Scientist: The target is a cupin type-2 domain-containing protein from Pseudomonadota.

Target sequence: MKTAQFEAIRLVLPANTEIPAHQVPGNITLHCLEGEVELDIAPTRIRLKADQWTYLDGGASHGVRAIVDTALLLTIFLDGRGASNSNL

Starting minibinder: MNLQMEREIKGKKIKLKINVDGKILELEFSDEPKEMIKDQKESFKKIKKSDFSKKEQAAIYMLIYAADLQVLKSEKDQEELFKVFMKFMNQ

This is the structural model for those sequences.
Amino acid sequence: MKTAQFEAIRLVLPANTEIPAHQVPGNITLHCLEGEVELDIAPTRIRLKADQWTYLDGGASHGVRAIVDTALLLTIFLDGRGASNSNL
Amino acid sequence: MNLQMEREIKGKKIKLKINVDGKILELEFSDEPKEMIKDQKESFKKIKKSDFSKKEQAAIYMLIYAADLQVLKSEKDQEELFKVFMKFMNQ
Repeated sequence: MKTAQFEAIRLVLPANTEIPAHQVPGNITLHCLEGEVELDIAPTRIRLKADQWTYLDGGASHGVRAIVDTALLLTIFLDGRGASNSNL
Repeated sequence: MNLQMEREIKGKKIKLKINVDGKILELEFSDEPKEMIKDQKESFKKIKKSDFSKKEQAAIYMLIYAADLQVLKSEKDQEELFKVFMKFMNQ
């Protein structure tokens, strides 16, 4: 699903896949659709199982490790502050 | 700020439990489109009046919107949900 301010990206990660720490532009929600991941959001590590979400501020560095075969959904909120008159 | 959410689906009800730096927010939504949109609006009004900061409120709106949007199947219902969401994001 895409709107003028949002992108949704589905990621499929085989077990033991590691994505080293990186950043994405914009605020994001990360939803674990199936499987389980560990997120490294220094200094914190959190674990997401199916139907768990987390939120990351724009530009926050994070690493991802799939513990088992995992599907994630990232929703990226691009410039969502005070966007006037963008009624659908 | 550390926000985590989990969802539980029981029949035609969707329960969201949101942990905002240790503060627990529990919300419930119908899976029927018109009722879900009403429930989202009511939940957003409650959050707007809360002691959460503006930044925390925006993050909570985004989590709720992302979860509810996945349940709606028609583009028209998704557009209605988006209108409510954007109204609160524009405050």

Colleague: All the structures and binding outcomes we discuss come from computation, not experimental measurement.

Scientist: The first trial changes Q to P at position 4, in the binder's first strand. What happens?

Colleague: It ranks lower than the starting design, our reference. Q4 only grazes target I46, R47, L48, W53 and T54, yet with proline the binder has no reliable placement. The neighbouring binder residues L3 and M5 hydrogen-bond to the target through the backbone, and proline may distort that stretch, though this is only an inference.

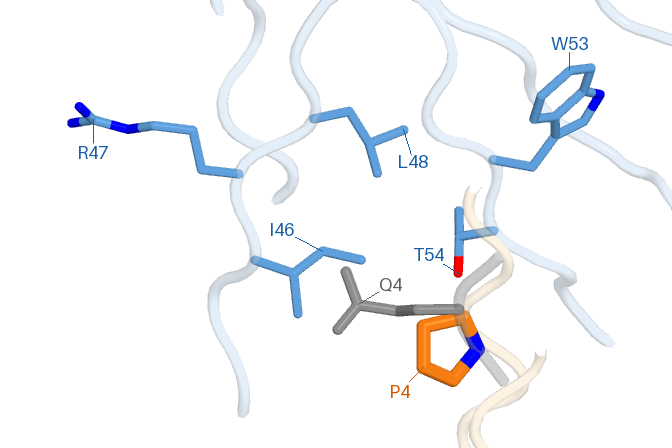
Q to P at position 4, overlaid on the earlier pose near target I46, R47, L48, W53 and T54, with the old side chain gray, the new one orange and target residues blue. In every panel, a dashed line is a polar contact in that particular model; the text counts only contacts that most of the models share.

Scientist: What about Q to Y at position 4, M to W at position 5 and M to I at position 62?

Colleague: The modelled interaction gets weaker. In the reference, M5 pairs its backbone with target W53 and rests against its ring, while M62, in the second helix, lies against target N27, Y55 and F77. Both flexible methionines give way to stiffer shapes, which may fit poorly. But the variant's pose is uncertain, and no single mutation can be blamed.

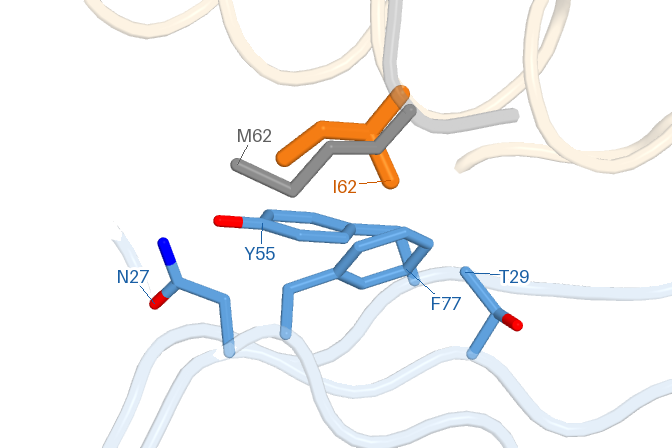
M to I at position 62, with target N27, T29, Y55 and F77.

Scientist: Next come M to F at position 5, R to L at position 7 and Q to P at position 70.

Colleague: That combination ranks lower, without a dependable pose. R7 has a backbone hydrogen bond and a salt bridge to target D51, and leucine cannot supply the charge. Q70 hydrogen-bonds to target H31, whereas proline lacks its amide and tends to disrupt helices. Those changes, or the new ring at position 5, could each contribute.

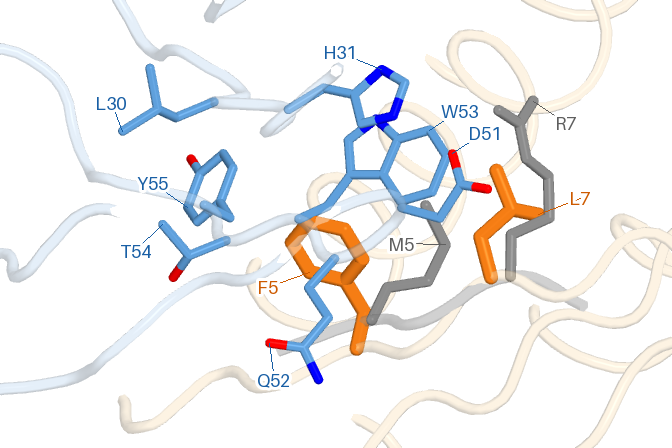
R to L at position 7 and M to F at position 5, overlaid on the earlier pose near target H31, D51, Q52 and W53.

Scientist: And A to L at position 67, in the second helix?

Colleague: The ranking is essentially unchanged, so the reference stays. Leucine touches target W53 just as alanine does, and binder L63 picks up target T54. There seems to be room for a larger hydrophobic group, but little reward.

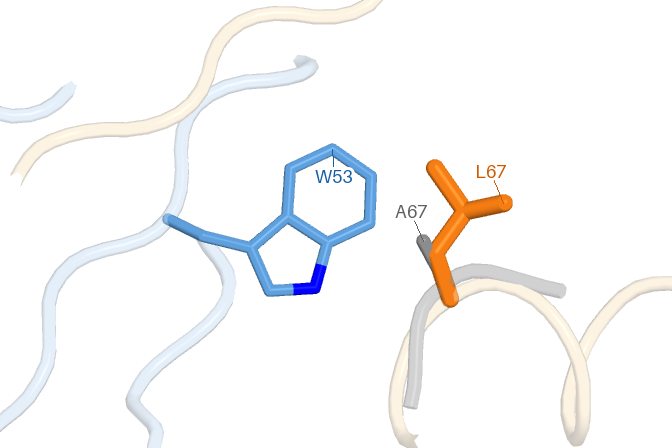
A to L at position 67, beside target W53.

Scientist: How does M to F at position 5 fare alone?

Colleague: It ranks lower. Methionine sits against target W53, and with phenylalanine the complex cannot be placed with confidence. Since the tryptophan variant also falls behind, I infer that this spot suits a slender, flexible chain better than a rigid ring.

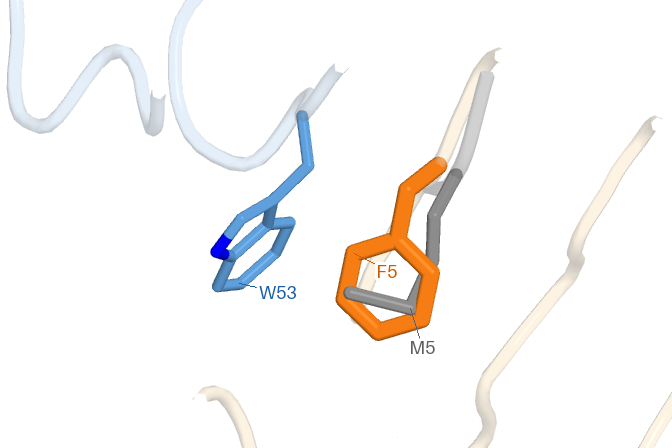
M to F at position 5, overlaid on the earlier pose beside target W53.

Scientist: Suppose we change L to M at position 63, in the second helix.

Colleague: The modelled interaction gets stronger, and this becomes the reference. Leucine touches target T29 and Y55. Methionine keeps both and also reaches W53 and T54, although binder M1 loses its contact with target Y55. The longer, unbranched chain probably spreads more easily across the face of the target's strands.

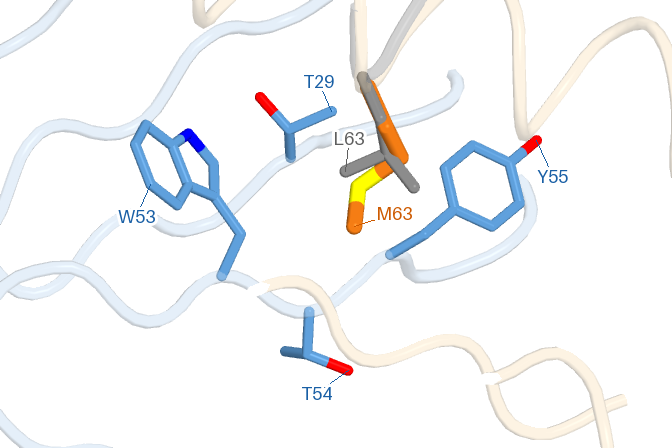
L to M at position 63, with target T29, W53, T54 and Y55.

Scientist: Now take A to E at position 67, E to M at position 75 and F to L at position 85.

Colleague: This ranks far lower, and the binding arrangement becomes uncertain. In the reference, A67 meets target W53, and F85 in the third helix meets target F77. E75, also in that helix, has no lasting target contact. A charge beside the tryptophan could be costly, as could losing the aromatic pairing, but the trial does not separate them.

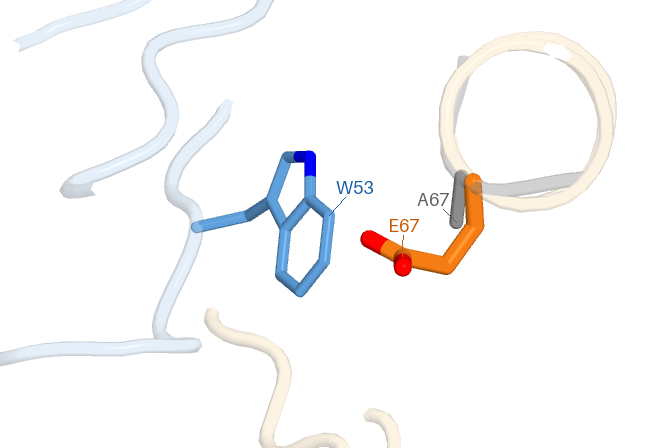
A to E at position 67, overlaid on the earlier pose beside target W53.

Scientist: What do D to S at position 31, Q to M at position 40 and A to S at position 66 give?

Colleague: A higher-ranking design, and all three are carried forward. Binder positions 31, in a loop, and 40, in the first helix, make no consistent target contact before or after. In the second helix, A66 rests against target T29, while S66 hydrogen-bonds to target W53. A small hydroxyl plausibly finds a partner there without crowding the interface, though the gain belongs to the set.

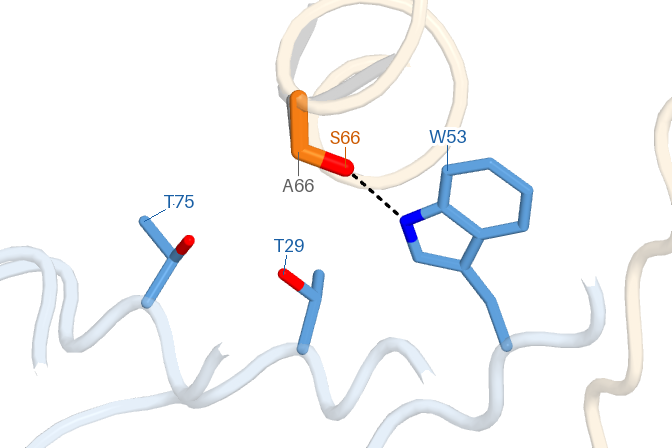
A to S at position 66, with target T29, W53 and T75.

Scientist: Back in the first strand, how about Q to T at position 4?

Colleague: The modelled interaction gets much weaker, and no pose can be trusted. Glutamine merely brushes target I46, W53 and T54, so the contacts don't explain this. Threonine usually suits strands, which means strand disruption is unlikely to be the whole story at this position.

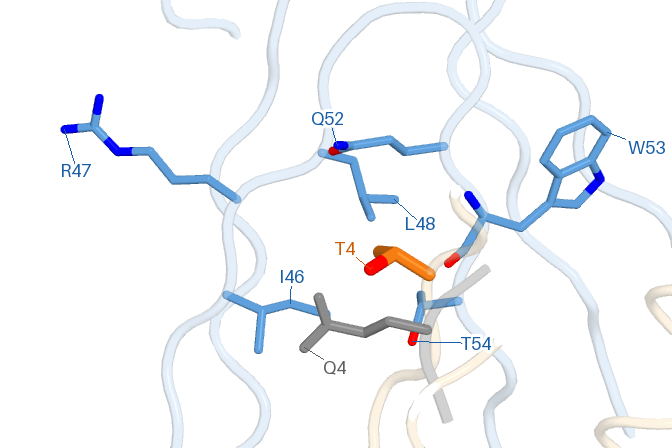
Q to T at position 4, overlaid on the earlier pose near target I46, R47, L48, Q52, W53 and T54.

Scientist: And Y to F at position 65, in the second helix?

Colleague: It ranks higher and takes over as the reference. Both rings lie against target F6 and F77, so the partners are the same. Only the hydroxyl is removed, which suggests that this hydrophobic patch prefers a ring with no polar group to bury.

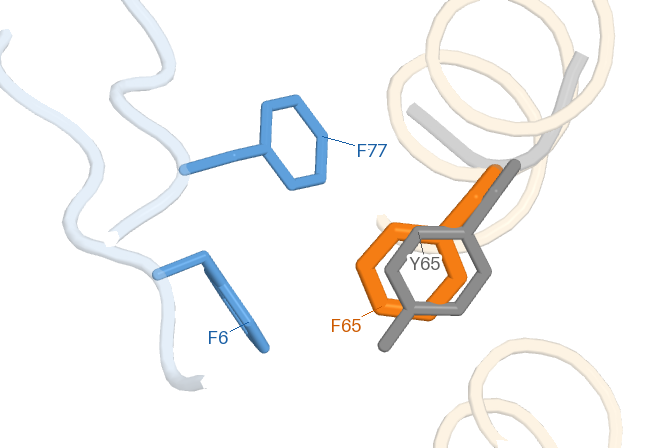
Y to F at position 65, with target F6 and F77.

Scientist: What follows from L to I at position 3, in the first strand?

Colleague: The ranking holds about level, and we keep leucine. The backbone hydrogen bonds to target T54 and Y55 persist, and isoleucine adds a side-chain contact with Y55. Either hydrophobic shape appears to serve.

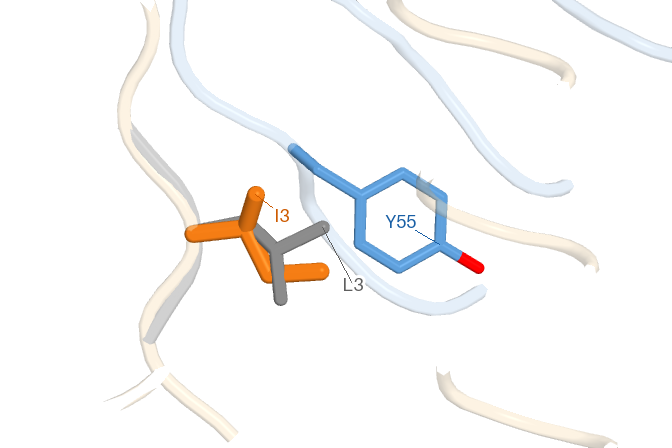
L to I at position 3, beside target Y55.

Scientist: Consider A to S at position 58, Q to T at position 70 and V to E at position 71, all in the second helix.

Colleague: Together they rank much lower. Q70 hydrogen-bonds to target H31 and lies against L73, whereas the shorter threonine only skims them. Positions 58 and 71 have no persistent target contact in either design. Lost reach at position 70 is a plausible cause, but the other mutations might also unsettle the helix.

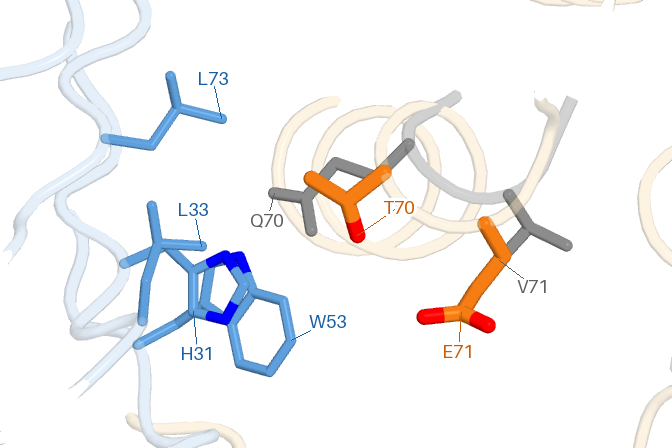
Q to T at position 70 and V to E at position 71, with target H31, L33, W53 and L73.

Scientist: What about K to Y at position 55 of the binder, in that same helix?

Colleague: There is no real change in the modelled interaction, so lysine stays. Its salt bridge to target D57 is replaced by a hydrogen bond and close contact from tyrosine, and binder F82 gains target Q5. Apparently this loop aspartate accepts a neutral donor about as well as a positive charge.

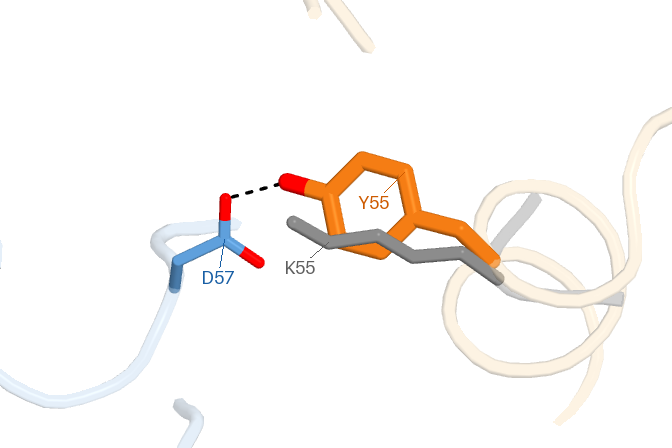
K to Y at binder position 55, beside target D57.

Scientist: Then Q to M at position 4, A to T at position 67 and F to Y at position 85?

Colleague: The design drops far down the ranking. M4 settles against target L48, T67 and Y85 keep target W53 and F77 respectively, and binder M86 gains target T3. However, binder S66 loses its hydrogen bond to W53. That loss, the new hydroxyls beside aromatic rings, or replacing the sensitive Q4 could each matter.

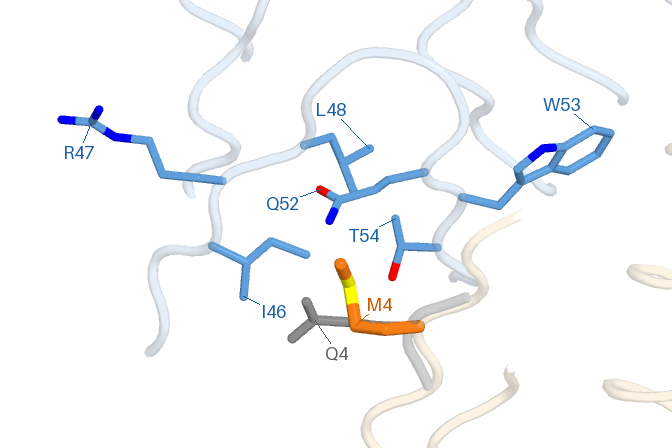
Q to M at position 4, with target I46, R47, L48, Q52, W53 and T54.

Scientist: How does L to Q at position 3 do?

Colleague: The modelled interaction is far weaker. The backbone bonds to target T54 and Y55 survive, and binder Q4 even gains a hydrogen bond to the backbone of target R47. But binder M63 loses its contact with target T29, and S66 its hydrogen bond to the same residue. Given that isoleucine is tolerated, a hydrophobic side chain here may help keep the second helix seated.

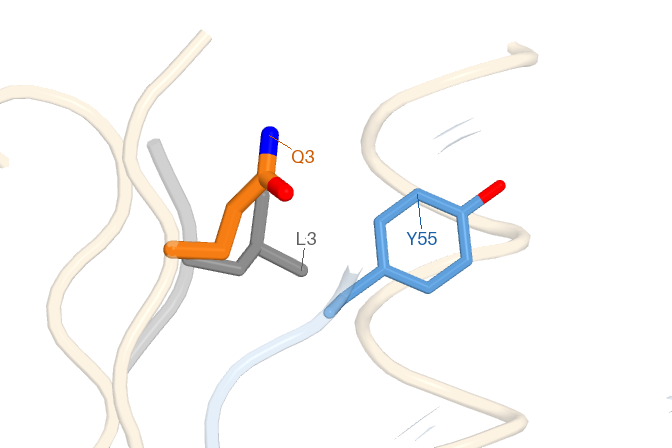
L to Q at position 3, beside target Y55.

Scientist: And E to K at position 32, E to K at position 35 and L to M at position 69?

Colleague: This ranks higher, and all three join the reference. Positions 32 and 35, in a loop and the first helix, have no stable target contact with either charge. In the second helix, M69 lies against target F6 as leucine does, while binder F82 gains target A4 and Q5. Methionine may let the third helix settle closer, but the charge reversals could contribute too.

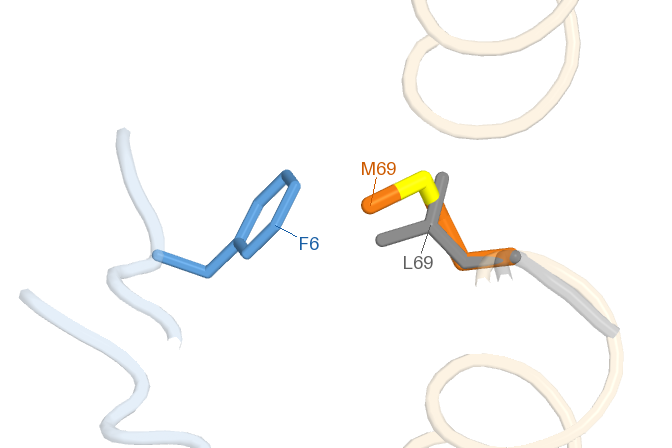
L to M at position 69, beside target F6.

Scientist: Which design comes out best overall?

Colleague: That last one. It ranks far higher than the start, with a confidently predicted interface. It carries S31, K32, K35, M40, M63, F65, S66 and M69.

Final sequence: MNLQMEREIKGKKIKLKINVDGKILELEFSSKPKKMIKDMKESFKKIKKSDFSKKEQAAIYMMIFSADMQVLKSEKDQEELFKVFMKFMNQ

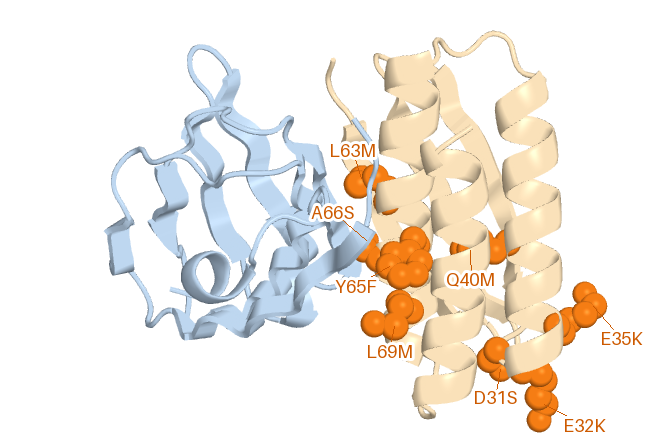
The whole final complex, with the target pale blue, the binder pale orange and side chains that differ from the start as orange spheres.

Scientist: So what does this target want from a binder?

Colleague: The predictions favor a strand whose backbone bonds to target D51, W53 and T54. It carries leucine or isoleucine at position 3, glutamine at 4, methionine at 5, and arginine at 7 for the salt bridge to D51.

Alongside it, they favor a helix with methionines at 62 and 63 against target Y55 and its neighbours. Binder F65 and M69, with F82 and F85 from the third helix, cover the patch around target F6 and F77. Polar groups sit where they have partners: S66 with target T29 and W53, Q70 with H31, and binder lysine or tyrosine at 55 with D57. Position 67 accepts alanine or leucine. Of the helix substitutions retained, only M63 and F65 show a predicted gain on their own.

The predictions argue against glutamine at position 3, proline or threonine at 4, an aromatic ring at 5 and a hydroxyl on the ring at 65. More tentatively, since these appear only in combinations, they disfavor polar residues at 67 and replacing R7, M62, Q70 or F85.